Fitting a nanobody to a DUF302 domain-containing protein

A surface rich in hydrocarbon poses a problem of fit: nonpolar side chains gain from being buried together, but any polar group covered along with them needs a partner to replace the water it loses. The site considered here, on a DUF302 domain-containing protein from Hymenobacter coccineus, combines a largely nonpolar helix, strands bearing both aromatic and polar residues, and a loop rich in alanine and proline. The binder is a nanobody of 118 residues. All structures and binding outcomes described here are computed, and none is measured.

Target sequence: MGLLHTTAADLPHFVLAHAKVMAMVVRAESAAGARLRPVFEQFATNRAYAGITFVWLPAADAAPAGPLLTAPFFCTFAQGQLVYSDTLTTEQQVRGVLHALHAHG

Starting nanobody: EVQLVESGGGLVQPGGSLRLSCTASGMIFSILGMGWYRQAPGNQRELAATINSNGRQGYADSVKGRFTISRDKNTVYLQMNSLKPEDTAVYYCHLFLLNPDIGLASYWGQGTQVTVSS

Structure prediction before any mutation:
């Protein structure tokens, strides 16, 4: 399936069109974002997670001042409903959120 | 469209308490996160407290043990106890949300002044 690139404006369409969505929202110059993007891409190509749609989007126009500017923000949706959202900085954190979404209902 | 209504700021003596509130209304698909930021004159806006969609709270070290963030649906609160002069700042509520028309967006309140002075 692979990692899909989208925009802040288009995210609702992905959320409504797919059963499970995991989104990585990053500022272009975030060090944590640069470190975690290849990890997220590997998850997106792993057939074990084929039921999950992985999307990536820049936060430039939607980014608040503060913590989102220094760490990527992740959100997950199942059947159009929000399951989890927070800033994450480590592969272990991202994997944990992914596994919870994968096991979701 | 999304509207934020902030309240609760003011002037208080050191050691006093204030409770800030911020209510969001309008076209909201999901609220992904809520928080309070503050900005003193000459400083960058800084995080004071956050609450994620599952209720996990986060605090800046400078306010831990004194401030409590909480949420009731579309309203976020900041209970500020044991206030110090260093807490003097404009406090901004921040919502990170999914709007069905414009998508993923941040919304900021207009700010409410908190002044801690004898």
């Amino acid at each position: 399936m692979g990692l899909l690139h989208t925009t802040a404006a288009d995210l609702p369409h992905f959320v409504l069109a797919h059963a499970k969505v995991m989104a990585m929202v990053v500022r272009a110059e975030s060090a944590a974002g640069a470190r975690l993007r290849p990890v997220f891409e590997q998850f997106a190509t792993n057939r074990a997670y084929a039921g999950i749609t992985f999307v990536w989007l820049p936060a430039a126009d939607a980014a608040p001042a503060g913590p989102l500017l220094t760490a990527p923000f992740f959100c997950t949706f199942a059947q159009g409903q929000l399951v989890y959202s927070d800033t994450l900085t480590t592969e272990q954190q991202v994997r944990g959120v992914l596994h919870a979404l994968h096991a979701h209902g | 469209e999304v509207q934020l209504v902030e309240s609760g700021g003011g002037l208080v003596q050191p050691g006093g308490s204030l409770r800030l509130s911020c209510t969001a209304s309008g076209m909201i698909f999901s609220i992904l996160g809520m928080g309070w930021y503050r900005q003193a004159p000459g400083n960058q806006r800084e995080l004071a407290a956050t609450i994620n969609s599952n209720g996990r709270q986060g605090y800046a070290d400078s306010v831990k043990g004194r401030f409590t963030i909480s949420r009731d649906k579309n309203t976020v609160y900041l209970q500020m106890n044991s206030l110090k002069p260093e807490d003097t700042a404009v406090y901004y509520c921040h919502l990170f949300l999914l709007n069905p028309d414009i998508g993923l967006a941040s919304y900021w309140g207009q700010g409410t002044q908190v002044t801690v002075s004898s």

Residues are numbered sequentially along each chain, not by an antibody scheme. In the starting model, the nanobody's CDR1 loop places F29 on the target helix and L32 on the strands. CDR2 makes hydrogen bonds to target S85 and D86, while CDR3 spans helix, strands and loop. Every swap is in the nanobody, and each mutant is compared with the current lead, initially the starting design.

The first mutant changes I to L at position 102 and L to E at position 104, both in CDR3. Predicted affinity falls sharply, and no reliable binding pose emerges. I102 only grazes target A8 and A9, whereas L104 rests on A8 and V25 and shares a backbone hydrogen bond with A8. Burying a carboxylate there is probably costly, although the swaps are not tested separately.

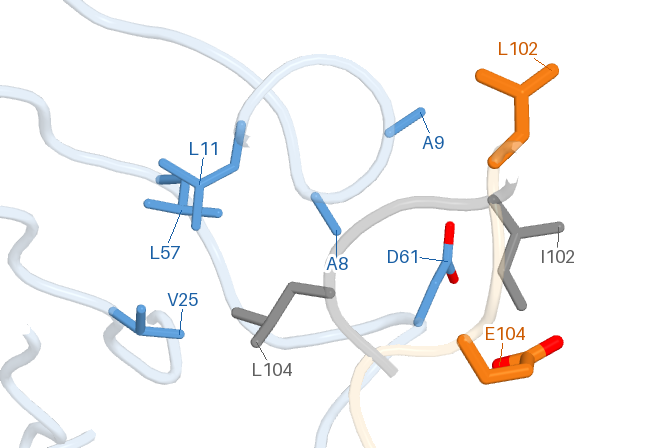
The swaps at 102 and 104, laid onto the earlier pose near target A8, A9 and V25, with old side chains gray, new ones orange and target residues blue. Here and below, any dashes link polar atoms that lie close in one sampled model; a bond that most other predictions lack is treated as absent in the text.

Changing S to D at position 106 in CDR3 lowers predicted affinity steeply, leaving the pose uncertain. S106 lies against target A62 and P64 and hydrogen-bonds to the A62 backbone. Aspartate normally cannot donate such a bond, and its short side chain may hold a negative charge too near the loop's carbonyls.

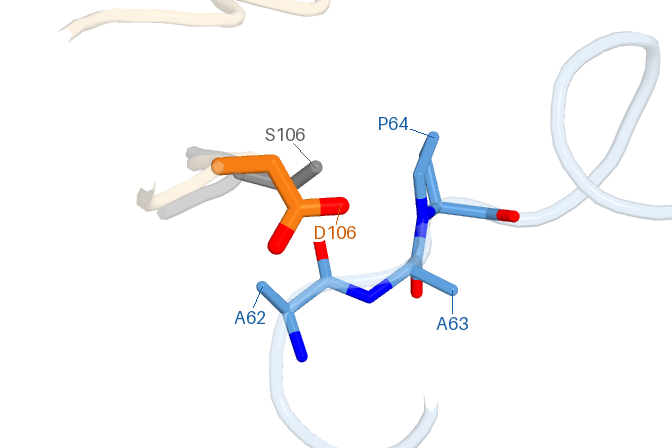
S to D at position 106, laid onto the earlier pose beside target A62, A63 and P64.

With I to Y at position 102 and S to E at position 106, predicted affinity holds about steady. Y102 remains peripheral. E106 gives up the serine's contacts but, being longer than aspartate, reaches a salt bridge with target R27. Nanobody R45 gains contact with target A65, while L47, H94 and W108 lose their packing on the loop's prolines. Gains and losses apparently cancel, and the mutant is not kept.

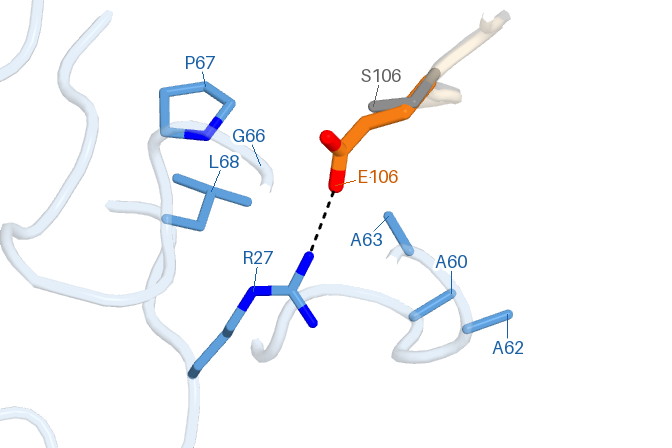
S to E at position 106, with target R27, A62 and A63.

The next mutant pairs I to V at position 102 with A to L at position 105, and predicted affinity falls. Old and new side chains alike only brush the target, at A8 and A9 for position 102 and A62 for position 105. Nanobody Y37 and F96 even gain packing on target L68 and A62, respectively, so the contacts do not explain the decline.

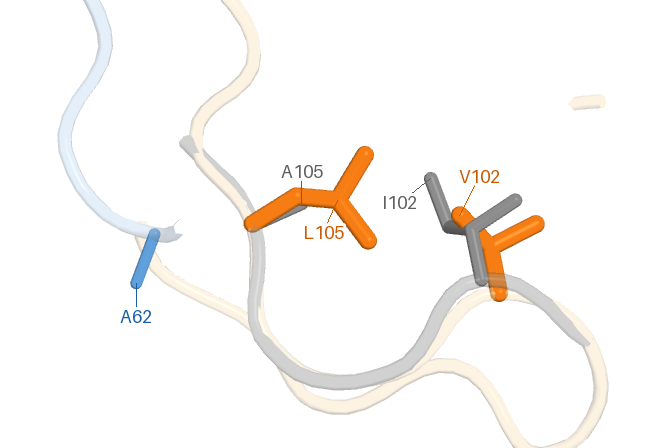
I to V at position 102 and A to L at position 105, with target A62.

Swapping L to I at position 98 and L to W at position 104 brings a large fall in predicted affinity, with no dependable pose. L98 in CDR3 normally nestles against target L11, P12 and F77. Both replacements are hydrophobic, so shape is the likelier difficulty: isoleucine branches nearer the backbone, and tryptophan may be too bulky for the space by A8 and V25.

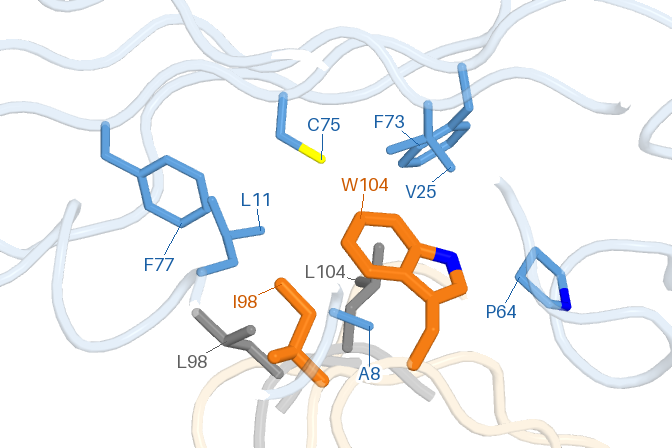
The swaps at 98 and 104, with target A8, L11, V25 and F77.

For I to V at position 31 in CDR1, predicted affinity falls. Either residue makes only glancing contact with target L82. The missing carbon might matter to the nanobody's own loop, but the interface offers no clear cause.

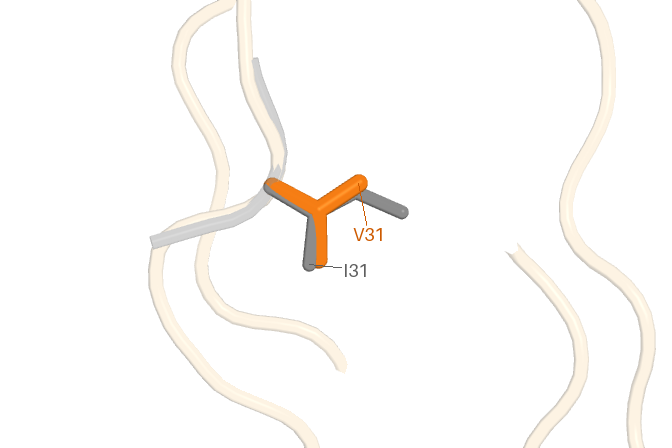
I to V at position 31, with no target residue close enough to be drawn.

Another CDR1 mutant combines F to W at position 29 with L to Y at position 32. Predicted affinity drops far below that of the current lead, and the complex cannot be modelled with confidence. F29 covers target P12, V15 and L16. L32 fits against F73, C75, L82 and S85 and hydrogen-bonds to S85 through its backbone. Either enlargement could crowd an already occupied space.

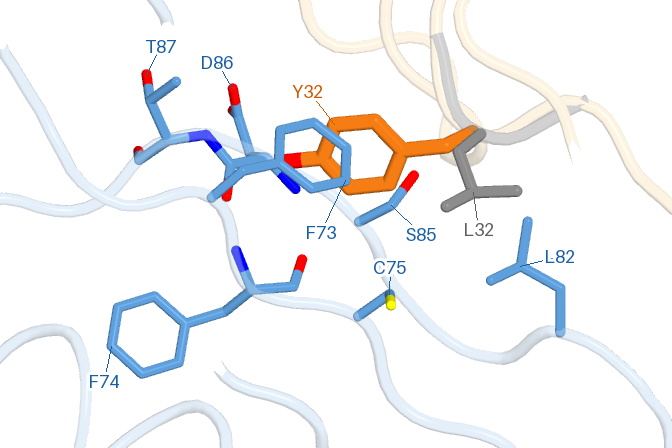
L to Y at position 32, laid onto the earlier pose among target F73, C75, L82 and S85.

When L to V at position 32 accompanies F to S at position 96, predicted affinity falls steeply and no convincing pose remains. F96 in CDR3 lies on target L68 and F73, so both original residues help cover F73. Shrinking them together probably leaves too little hydrophobic contact over that ring.

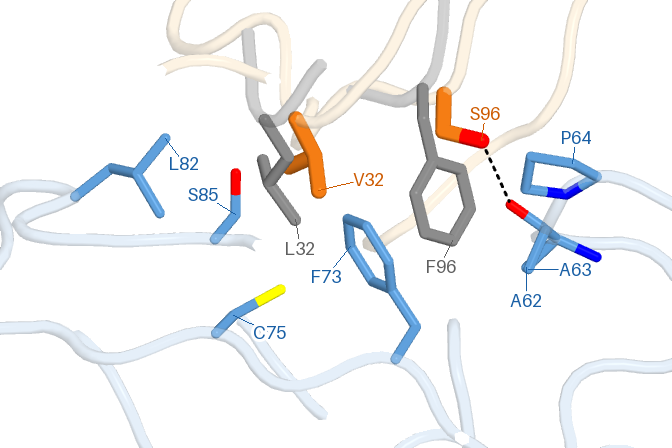
The swaps at 32 and 96, with target F73, C75, L82 and S85.

In CDR2, N to S at position 52 leaves predicted affinity essentially unchanged. Serine still touches target D86 but loses the asparagine's hydrogen bond to it. That bond seems dispensable, perhaps because nanobody R56 also engages D86 through a salt bridge. The current lead stays.

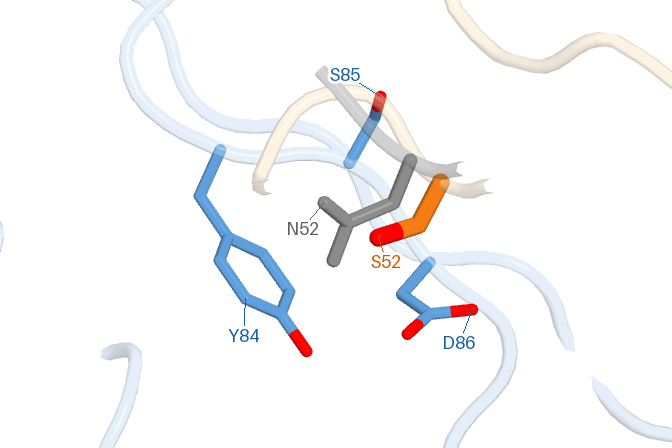
N to S at position 52, beside target Y84, S85 and D86.

Next door, S to T at position 53 makes little difference to predicted affinity. Threonine keeps the contact with target L82 but loses both hydrogen bonds to S85. Nanobody L32 also loses its packing on S85, while F96 and L104 gain contact with target A62, possibly in compensation. This swap is not carried forward.

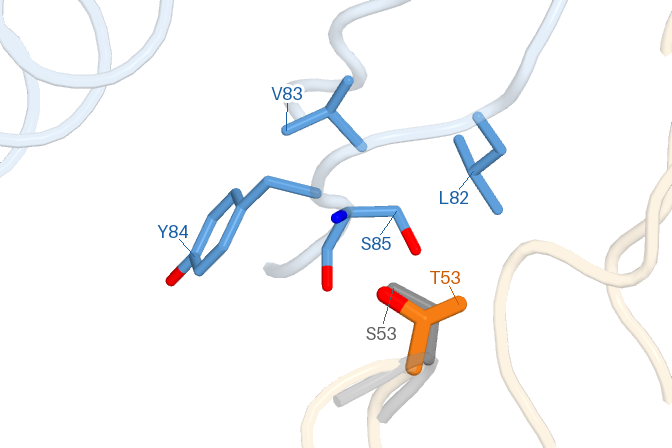
S to T at position 53, beside target L82, Y84 and S85.

With F to Y at position 96 and S to N at position 106, predicted affinity rises. Y96 stays on target F73 but leaves L68. N106 replaces the serine's hydrogen bond and packing with light contact at D61, A62 and P64, and nanobody L47 parts from target P67. These contacts do not account for the rise, and neither swap can be credited alone. The mutant becomes the current lead, carrying both forward.

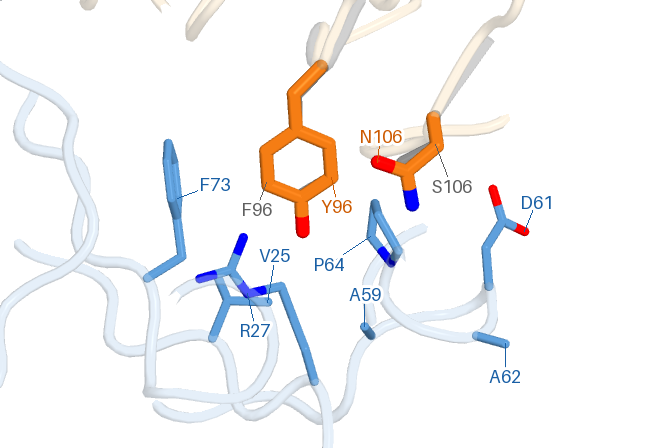
The swaps at 96 and 106, with target D61, A62, P64 and F73.

On this background, G to K at position 103 in CDR3 sends predicted affinity down sharply. G103 just skims target A8, A9 and P12. A long, charged side chain may not fit so near the helix, or the loop may need backbone angles that favor glycine.

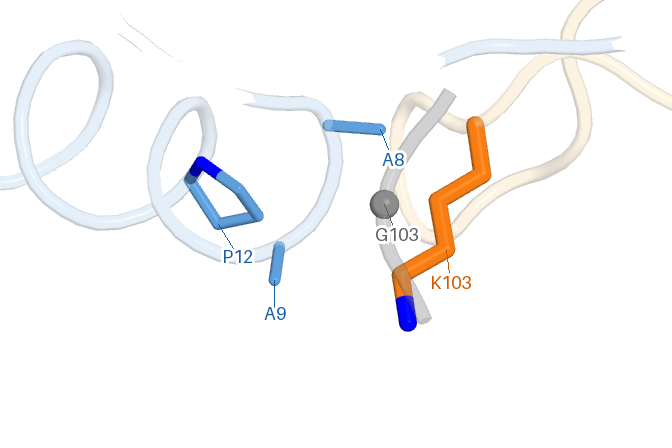
G to K at position 103, facing target A8, A9 and P12.

Combining Y to W at position 96 with G to L at position 103 produces a large fall in predicted affinity. W96 retains target F73 and adds packing on A63 and P64 and a hydrogen bond to the A62 backbone, while L103 presses on A9 and P12. However, the pose shifts. Nanobody I102 moves onto target P12 and V15, F29 trades V15 and L16 for Q81, and L32 loses C75. The added bulk appears to win local contacts at the expense of the overall fit.

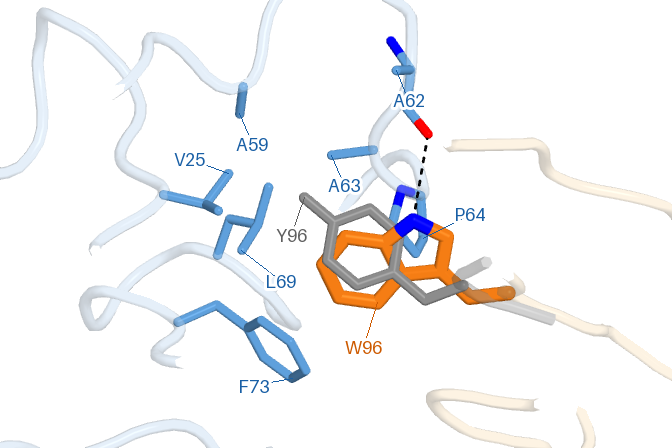
Y to W at position 96, with target A62, A63, P64 and F73.

Back in CDR1, F to Y at position 29 together with S to D at position 30 lowers predicted affinity greatly. Y29 loses the packing on target P12 and V15 and scarcely reaches L16. D30 touches L82 as the serine does. A hydroxyl by the nonpolar helix and a charge against leucine are both plausible penalties.

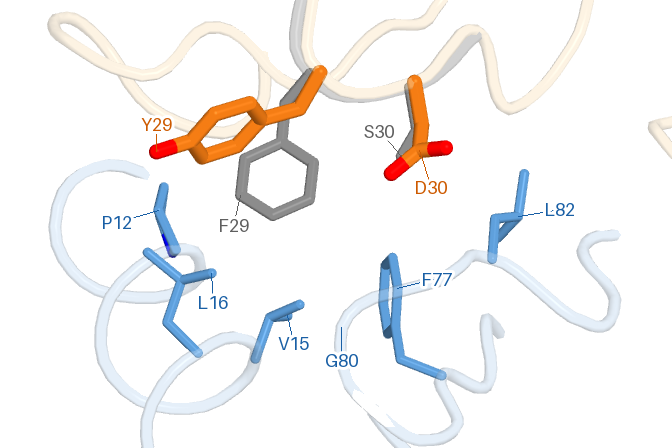
The swaps at 29 and 30, with target P12, V15, L16 and L82.

Predicted affinity rises with F to I at position 29. Isoleucine packs only on target L16, but nanobody L98 now takes up V15. N52 loses some packing on target D86. A smaller nonpolar residue may let the two loops share the helix more comfortably, which is consistent with the falls seen in mutants containing tryptophan or tyrosine here. This mutant becomes the current lead.

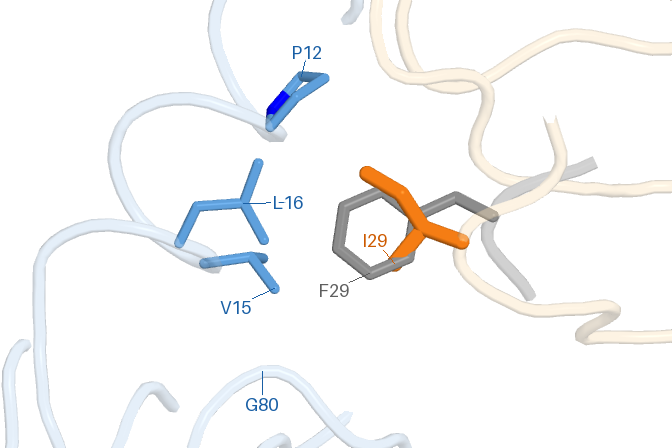
F to I at position 29, beside target P12, V15 and L16.

Changing N to G at position 99 in CDR3 causes a steep fall in predicted affinity, and the pose becomes unreliable. N99 hardly meets target P12, so lost contact explains little. Glycine may instead loosen the loop that positions L98 and L104.

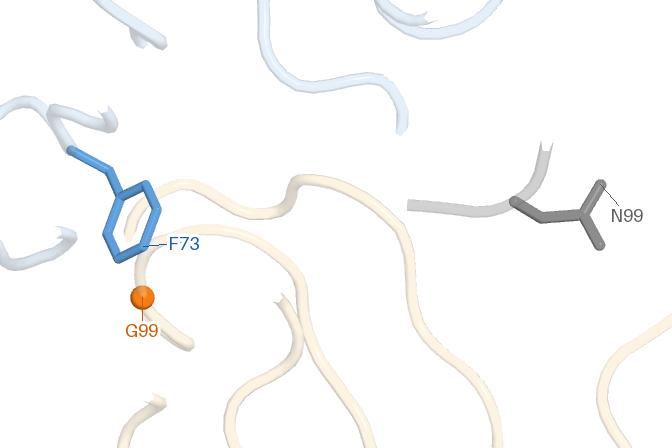
N to G at position 99, laid onto the earlier pose, with target F73.

The best design overall thus carries three swaps: F to I at position 29, F to Y at position 96 and S to N at position 106. Its predicted affinity is far above that of the start. In its confidently modelled interface, N106 hydrogen-bonds to the backbone of target D61, and framework residues Y37 and W108 rest on the adjoining stretch of loop.

Final nanobody: EVQLVESGGGLVQPGGSLRLSCTASGMIISILGMGWYRQAPGNQRELAATINSNGRQGYADSVKGRFTISRDKNTVYLQMNSLKPEDTAVYYCHLYLLNPDIGLANYWGQGTQVTVSS

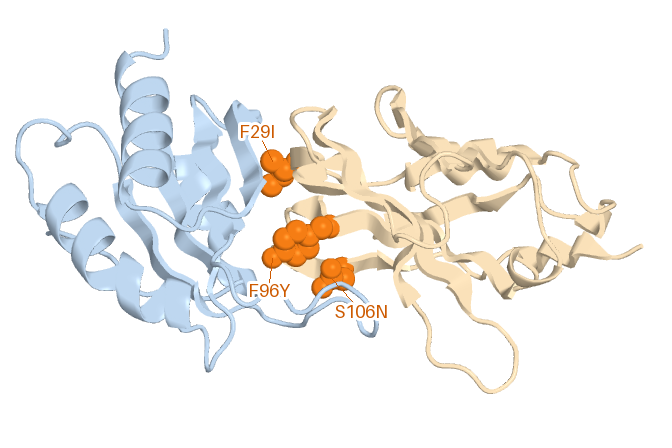
The whole final complex, with the target pale blue, the nanobody pale orange and side chains that differ from the start as orange spheres.

For this target, the predictions favor moderately sized hydrophobic residues over the helix and strands. These are isoleucine at nanobody position 29 against target L16, leucine at 32 against F73, C75 and L82, leucine at 98 against L11, P12, V15 and F77, and leucine at 104 against A8 and V25. Position 96 suits a single aromatic ring over target F73, with tyrosine favored in combination with a neutral asparagine at 106. Because most of these positions are varied only in pairs, their individual requirements remain inferences.

At the polar edge, the favored design keeps the salt bridge from nanobody R56 to target D86, while positions 52 and 53 tolerate the small polar alternatives tried. The predictions also favor retaining I31, N99 and G103 despite their slight contact with the target. They argue against aspartate at 106, against charge beside the nonpolar patches, and against bulky replacements that could displace the surrounding loops.